Antibody Fv variants against a UPF0033 domain-containing protein

Target, a UPF0033 domain-containing protein from Alphaproteobacteria (possibly a single domain of it): MTGNNITISLLGLKCPMPVLKANKKVKSYKSGDIINFLVDDESAPKDFEIFCETKGYKILKIQKEKFITISIKI

Starting Fv: VH: QVQLQESGPGLVKPSETLSLTCTVSGFSISSYNLHWVRQAPGKGLEWLGVIGKIGDAFYNTPFTSRLTISVDTSKNQFSLKLSSVTAADTAVYYCARQTATYFDHWGQGTLVTVSS VL: EIVLTQSPDFQSVTPKEKVTITCRASQSSLHPLHWYQQKPDQSPKLLIKHTSTLASGIPSRFSGSGSGTDFTLTINSLEAEDAATYYCQQAYNGKITFGQGTKLEIK

The predicted pose of the binder on its target:
Amino acid sequence: MTGNNITISLLGLKCPMPVLKANKKVKSYKSGDIINFLVDDESAPKDFEIFCETKGYKILKIQKEKFITISIKI
Amino acid sequence: QVQLQESGPGLVKPSETLSLTCTVSGFSISSYNLHWVRQAPGKGLEWLGVIGKIGDAFYNTPFTSRLTISVDTSKNQFSLKLSSVTAADTAVYYCARQTATYFDHWGQGTLVTVSS
Amino acid sequence: EIVLTQSPDFQSVTPKEKVTITCRASQSSLHPLHWYQQKPDQSPKLLIKHTSTLASGIPSRFSGSGSGTDFTLTINSLEAEDAATYYCQQAYNGKITFGQGTKLEIK
Repeated sequence: MTGNNITISLLGLKCPMPVLKANKKVKSYKSGDIINFLVDDESAPKDFEIFCETKGYKILKIQKEKFITISIKI
Repeated sequence: QVQLQESGPGLVKPSETLSLTCTVSGFSISSYNLHWVRQAPGKGLEWLGVIGKIGDAFYNTPFTSRLTISVDTSKNQFSLKLSSVTAADTAVYYCARQTATYFDHWGQGTLVTVSS
Repeated sequence: EIVLTQSPDFQSVTPKEKVTITCRASQSSLHPLHWYQQKPDQSPKLLIKHTSTLASGIPSRFSGSGSGTDFTLTINSLEAEDAATYYCQQAYNGKITFGQGTKLEIK
């Protein structure tokens, strides 16, 4: 199965902006694409968990290093 | 001292556009998410939308077709335009500043009446 | 979408009595819940942030608790100045939602 793997920076944005911009951005992509969102607000993963559950997207990983990477498959 | 102040016409005719400005002081408008909230007479608080530091705005679902929020960083102001108003849009309109997920400062509110 | 349902809608209370107001979310948002006080003809004022932390300048007779979908605001000894409408508020999936309000009056 082949799909795009795209990274989108949402660094510097505070809740609820990361998930709101993510919702807008995903409309440009198709089912099966992987999108890696970069966030630095500790509250963002909470919004993304609910966002993905509501939309039927799969969270592939949440990796926390210098900042947080939320990888989803839509 | 953080301050937000709403301004604009208090009376708007049905079908016209409601236009309000919030002037802020004591902080940089580009450092915070800023919100509009309204309250119909005798009713509860209703969230309208938010604008972020780079001018990106997001609206509550019922208002997505009628509401525009914009910012003028040179004047330390952000504004609201609500098109095609009806009597149901009569309310006190507040601007508010966000910290974390709560509103730490509110304007005094301005009543807008939609009437013929 | 979530709905925040407060209980009661209205309460008339004798001074010095304990008051309990509840806020129930239709779904868990994973975000903390906040409380606001609005006196007649005034703007809302932050009362409790992060479920249980008093905002600056708020008297210790106010307290908040809760988790998941069930949250409580308590006023341990009601003062006349506490007559107001109280709102809970929570973020959910990028949206801001307020409860419908609880009006407290003094007998």

The site on the target comprises a loop, Gly12 to Cys15, and two helical stretches. One presents Pro16, Met17, Val19, Leu20, Lys21 and Lys24, and the other Ser43, Lys46, Asp47, Ile50 and Phe51. Binder residues are marked HC (heavy chain) or LC (light chain) and numbered sequentially along each chain, not by an antibody scheme. All structures are computed, and effects on binding are predicted from them rather than measured. Each mutant is built on the best design so far, initially the starting Fv.

The modeled complex suggests that HC Ile54 to Glu tightens binding relative to the starting Fv. The starting Fv cannot be placed reliably on the target, so the contacts of the isoleucine are unknown. The glutamate, in CDR-H2, rests against target Leu13 and forms a salt bridge with target Lys21. This charge pairing plausibly helps orient the antibody, and the mutation is carried forward.

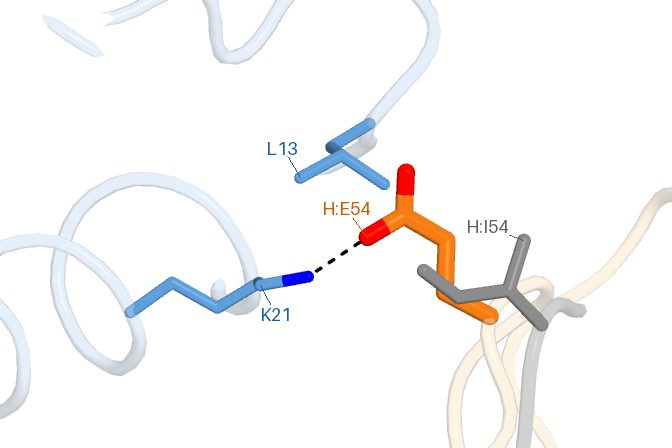
HC Ile54 to Glu beside target Leu13 and Lys21, with the old side chain in gray, the new one in orange and target residues in blue. These views use one predicted model apiece and draw its polar contacts as dashes; only those that persist from model to model count as bonds in the text.

Introducing HC Phe58 to Tyr together with HC Ala100 to Asp gives a large improvement in predicted binding. In CDR-H2, the tyrosine keeps the ring's contacts with target Met17, Leu20 and Lys24 and extends them to Lys21. In CDR-H3, an alanine that only grazes target Cys15 becomes an aspartate paired with target Lys14. LC Ala91 and LC Ile96 now meet target Cys15 and Pro16, respectively, while HC Asn33 loses its hydrogen bonds to the target backbone and HC Lys53 leaves target Leu13. This mutant alone cannot divide the credit between the mutations, and both are kept.

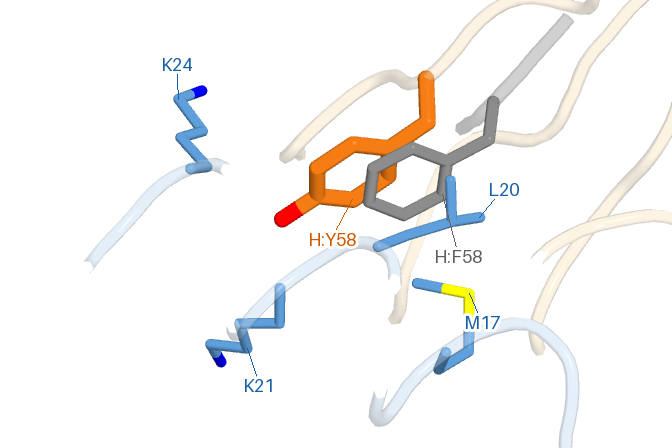
HC Phe58 to Tyr with target Met17, Leu20, Lys21 and Lys24.

Bearing HC Asp100 to Asn, the binder is predicted to bind much less strongly. The amide is similar in size to the acid but uncharged, and the salt bridge to target Lys14 gives way to a faint contact with target Cys15. The contacts of LC Ala91 and LC Ile96 also disappear, and new hydrogen bonds elsewhere do not compensate. The negative charge appears to matter, so HC Asp100 stays.

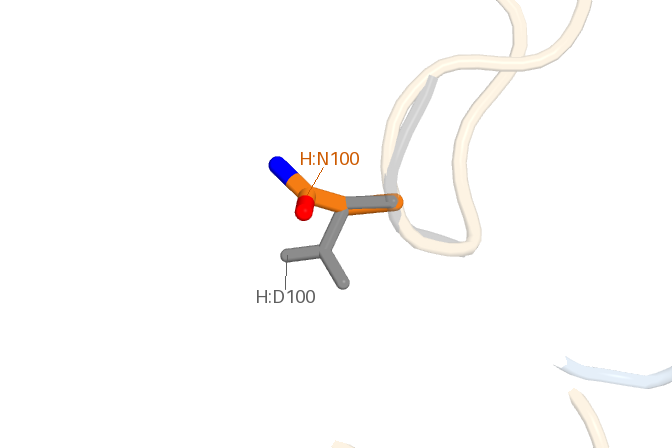
HC Asp100 to Asn, with the previous binder superimposed on the new pose and no target residue near enough to show.

When the mutant combining HC Glu54 to Trp and LC Asn93 to Val is set against the best design so far, its computed binding is far inferior. The tryptophan lies against target Leu13 and Lys21 but cannot form the salt bridge. The valine, in CDR-L3, keeps a backbone hydrogen bond to target Asp47 and widens contact from target Ile50 to Val19 and Phe51. LC Ala91 and LC Ile96 again disengage. The lost charge pair is a plausible cause, although the mutations are not separated here, and neither is kept.

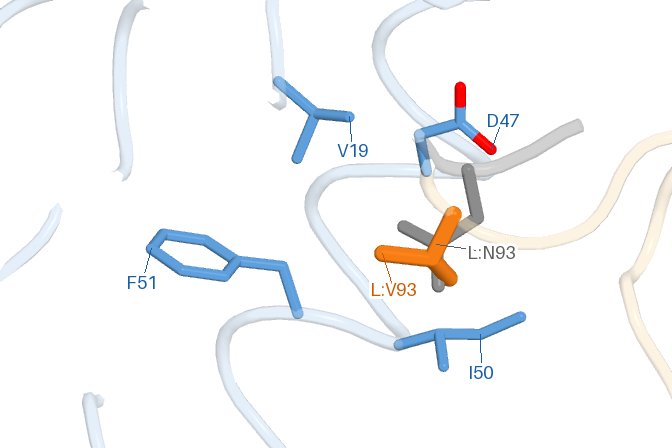
LC Asn93 to Val with target Val19, Asp47, Ile50 and Phe51.

Computationally, the binder carrying HC Gly52 to Phe compares very unfavorably with the best design so far. Both residues make only marginal contact with target Met17, so the ring adds little, while the salt bridge from HC Glu54 to target Lys21 breaks. Bulk at this point in CDR-H2 may disturb the neighboring residues. The glycine is retained.

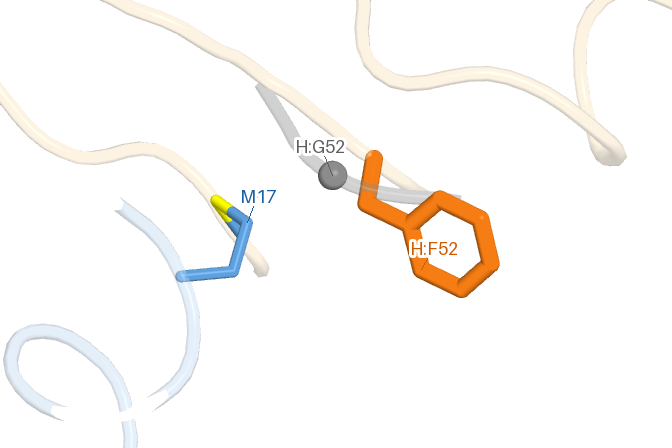
HC Gly52 to Phe with target Met17.

Modeling suggests that HC Tyr58 to Leu loosens binding. The tyrosine spans target Met17, Leu20, Lys21 and Lys24, whereas the leucine reaches only target Pro16 and Leu20. The antibody shifts, and the LC Ala91 and LC Ile96 contacts are lost. A branched aliphatic chain seems unable to cover this helix face as a flat ring does, and the mutation is dropped.

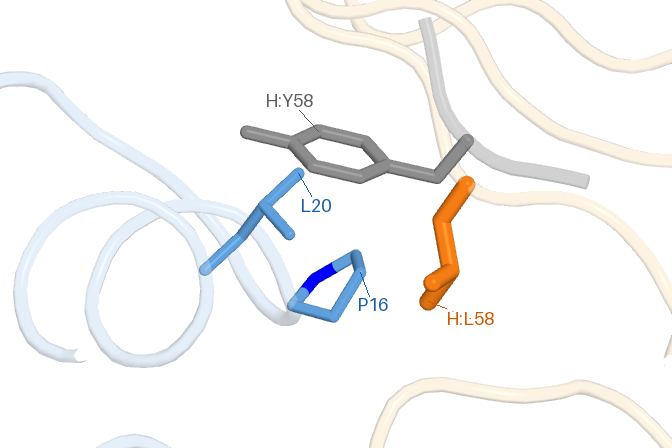
HC Tyr58 to Leu with target Pro16 and Leu20, the previous binder superimposed on the new pose.

Introducing HC Tyr58 to Phe with LC Ala91 to Ser produces a steep decline in predicted binding. The phenylalanine retains target Met17, Leu20 and Lys21 but not Lys24. In CDR-L3, the alanine sits against target Cys15, which the serine scarcely reaches, and LC Ile96 parts from target Pro16. A hydroxyl may be poorly suited to this small nonpolar contact, but either mutation could contribute. Neither is carried forward.

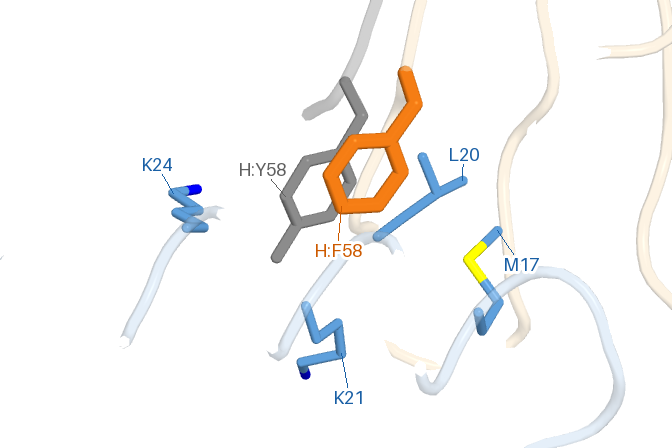
HC Tyr58 to Phe with target Met17, Leu20, Lys21 and Lys24.

With HC Tyr58 to Asp, the binder is expected to hold the target far less strongly. The mutant has no reliable modeled position, so its contacts cannot be described. Although target Lys21 and Lys24 are near the tyrosine, a short acid probably cannot replace a ring that also covers the hydrophobic target Met17 and Leu20. The tyrosine remains.

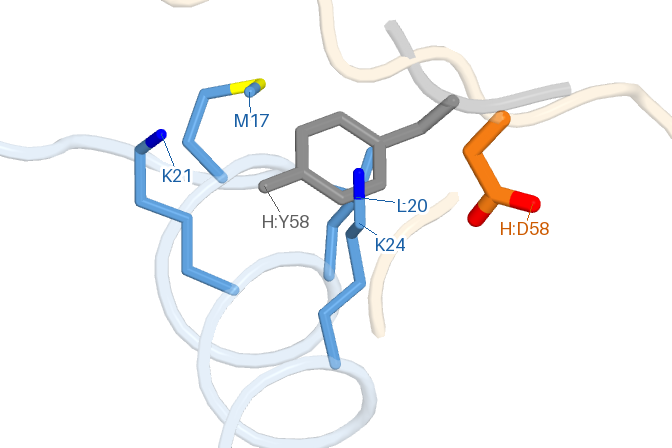
HC Tyr58 to Asp with target Met17, Leu20, Lys21 and Lys24.

Set against the best design so far, the mutant with LC His31 to Ser and LC Tyr92 to Ser is inferior in predicted binding. The CDR-L1 histidine contacts target Cys15, Ser43 and Asp47 and hydrogen-bonds to the last, while its replacement merely brushes Ser43. In CDR-L3, the other serine gains a hydrogen bond to target Asp47 but gives up the tyrosine's contact with target Ile50. Removing both rings probably costs too much contact surface, and the pair is discarded.

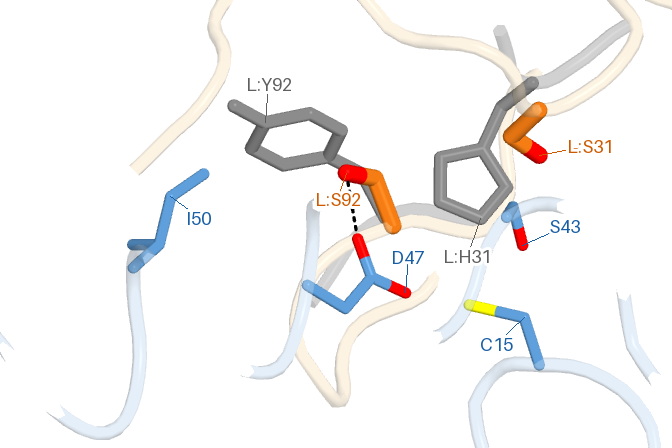
LC His31 to Ser and LC Tyr92 to Ser with target Cys15, Ser43, Asp47 and Ile50.

In the computed comparison, the binder carrying LC Ile96 to Val fares much worse than the best design so far. The CDR-L3 isoleucine presses against target Pro16, but valine, one carbon smaller, makes no consistent contact. The antibody moves, separating LC Ala91 from target Cys15 and HC Tyr58 from target Lys21. The reach of the isoleucine appears to help seat both chains, and it is retained.

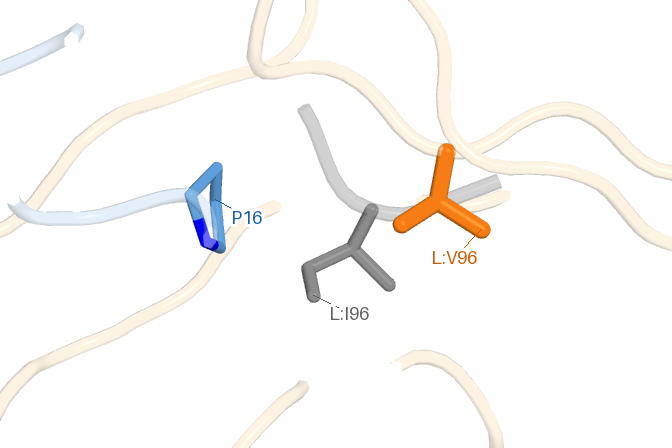
LC Ile96 to Val with target Pro16.

The modeled complex indicates that HC Asn33 to Gln tightens binding. This CDR-H1 residue keeps its contact with target Met17 and adds a hydrogen bond to the backbone of target Lys14. Framework HC Trp47 now meets target Pro16, and HC Lys53 bonds to the backbone of target Gly12. Asparagine makes the Lys14 bond in several earlier mutants, but those lack the LC Ala91 and LC Ile96 contacts. The longer glutamine may allow both at once, and it is carried forward.

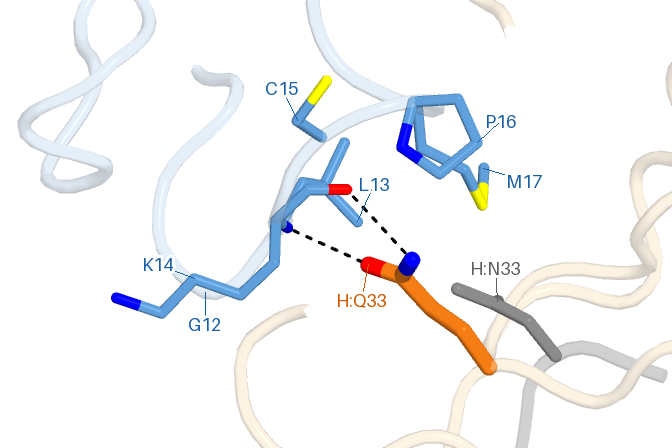
HC Asn33 to Gln with target residues Gly12 through Met17.

Introducing LC Asn93 to Val alone brings no appreciable shift in predicted binding. The valine contacts target Val19, Asp47 and Ile50 but loses the backbone hydrogen bond to Asp47. Gains and losses here and elsewhere seem to cancel, and the asparagine stays. This points to HC Glu54 to Trp as the likelier liability in the earlier pairing, although the background now differs.

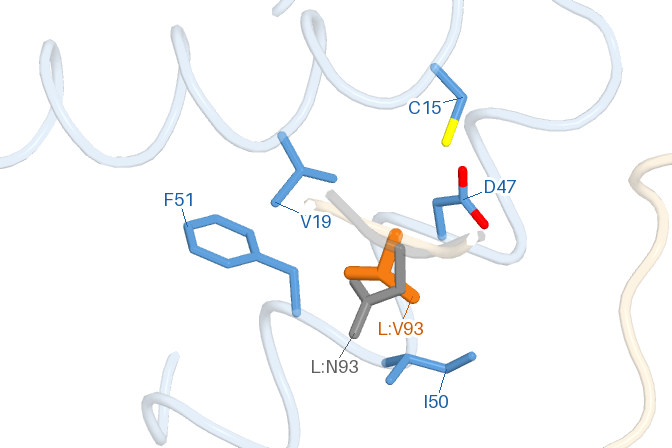
LC Asn93 to Val with target Cys15, Val19, Asp47, Ile50 and Phe51.

Bearing LC His31 to Glu and LC Asn93 to Met, the binder is predicted to bind less strongly. The glutamate hydrogen-bonds to target Ser43 but places a negative charge near target Asp47, the histidine's hydrogen-bond partner. The methionine contacts target Asp47, Ile50 and Phe51 without the backbone bond, and HC His35 and HC Trp47 withdraw from target Pro16. Charge repulsion is a reasonable explanation, though it is not tested alone. Neither mutation is kept.

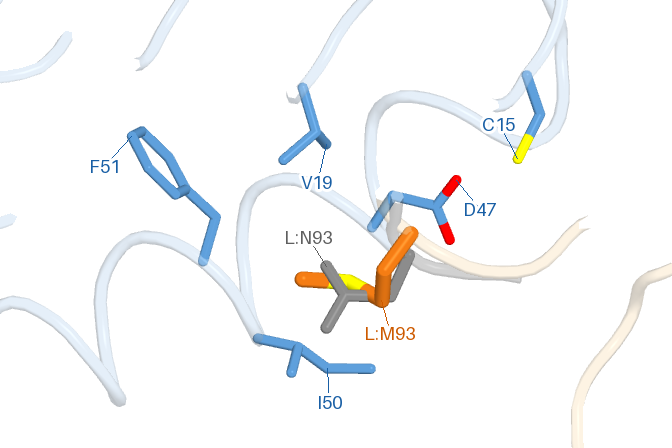
LC Asn93 to Met with target Cys15, Val19, Asp47, Ile50 and Phe51.

The HC Tyr58 to Thr mutant, compared with the best design so far, shows far inferior computed binding. Of target Met17, Leu20, Lys21 and Lys24, the threonine reaches only Leu20, and the antibody changes position. As with leucine and aspartate, loss of the broad ring is the likely cause, and the mutation is dropped.

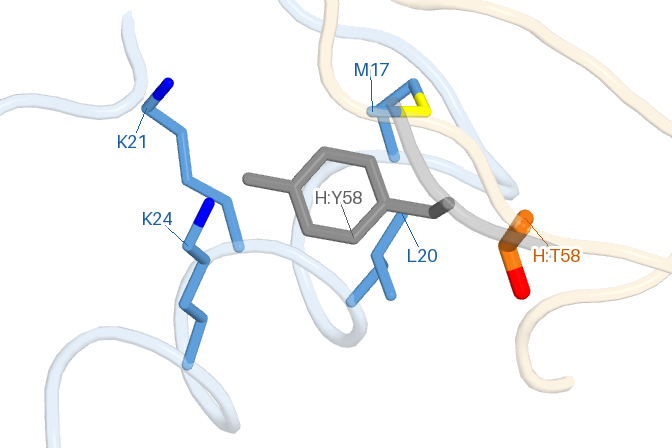
HC Tyr58 to Thr with target Met17, Leu20, Lys21 and Lys24.

Computationally, the binder carrying HC Tyr58 to Phe alone binds comparably to the best design so far. The ring covers the same target residues, although HC Trp47 loses contact with target Pro16. The tyrosine stays, but its hydroxyl appears dispensable. Allowing for the changed background, this suggests that HC Ala100 to Asp drives the gain, and LC Ala91 to Ser the loss, in the earlier double mutants involving this position.

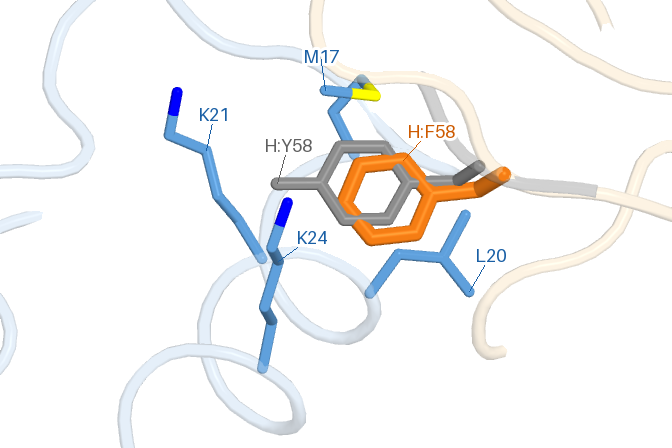
HC Tyr58 to Phe beside target Met17, Leu20, Lys21 and Lys24.

The model suggests that HC Val50 to Thr loosens binding. Both side chains contact target Met17 from CDR-H2, but the mutant loses the contact of HC Trp47 with target Pro16 and the salt bridge from HC Asp56 to target Lys21. Exchanging a methyl for a hydroxyl beside the methionine may unsettle the nonpolar surroundings, though the direct contact does not explain the result. The valine is retained.

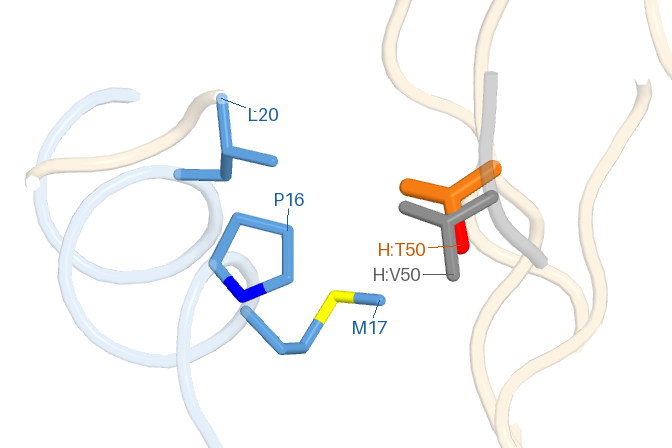
HC Val50 to Thr with target Pro16, Met17 and Leu20.

The best design overall carries HC Asn33 to Gln, HC Ile54 to Glu, HC Phe58 to Tyr and HC Ala100 to Asp, with the LC unchanged. Its interface is modeled with confidence, and its predicted binding is far better than that of the starting Fv.

Final Fv: VH: QVQLQESGPGLVKPSETLSLTCTVSGFSISSYQLHWVRQAPGKGLEWLGVIGKEGDAYYNTPFTSRLTISVDTSKNQFSLKLSSVTAADTAVYYCARQTDTYFDHWGQGTLVTVSS VL: EIVLTQSPDFQSVTPKEKVTITCRASQSSLHPLHWYQQKPDQSPKLLIKHTSTLASGIPSRFSGSGSGTDFTLTINSLEAEDAATYYCQQAYNGKITFGQGTKLEIK

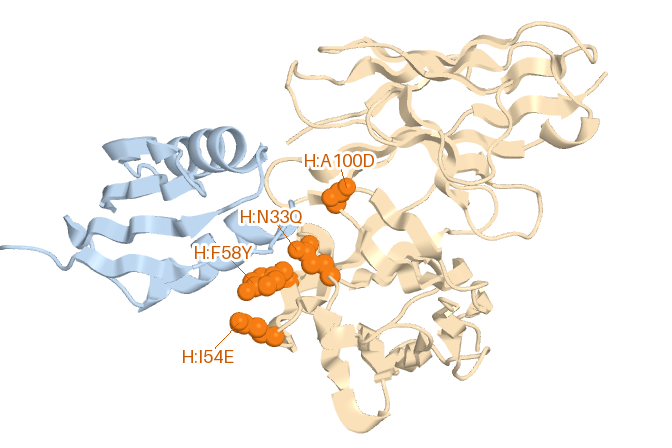
The whole final complex, with the target in pale blue, the binder in pale orange and side chains that differ from the start as orange spheres.

The predictions favor a binder that surrounds target Cys15, Pro16 and Met17 with closely fitted nonpolar side chains, namely LC Ala91, LC Ile96 and HC Val50, supported by HC His35 and HC Trp47. They also favor an aromatic ring, Tyr or Phe, at HC 58 across the adjoining helix. Acids suit HC 54, which joins HC Asp56 in pairing with target Lys21, and HC 100, although the latter's salt bridge to target Lys14 is seen on its introduction and is not among the final contacts. Glutamine at HC 33 reaches the backbone of the target loop, as do HC Lys53 and HC Gln98. LC His31 and LC Tyr92 cover the region of target Asp47 and Ile50, where LC 93 accepts either Asn or Val.

The predictions disfavor bulk at HC 52, a nonaromatic residue at HC 58, a shorter side chain at LC 96, a hydroxyl at HC 50 and loss of the charge at HC 100. With less certainty, because the evidence comes from double mutants, they also argue against tryptophan at HC 54, serine at LC 91, removal of the rings at LC 31 and LC 92, and an acid next to target Asp47.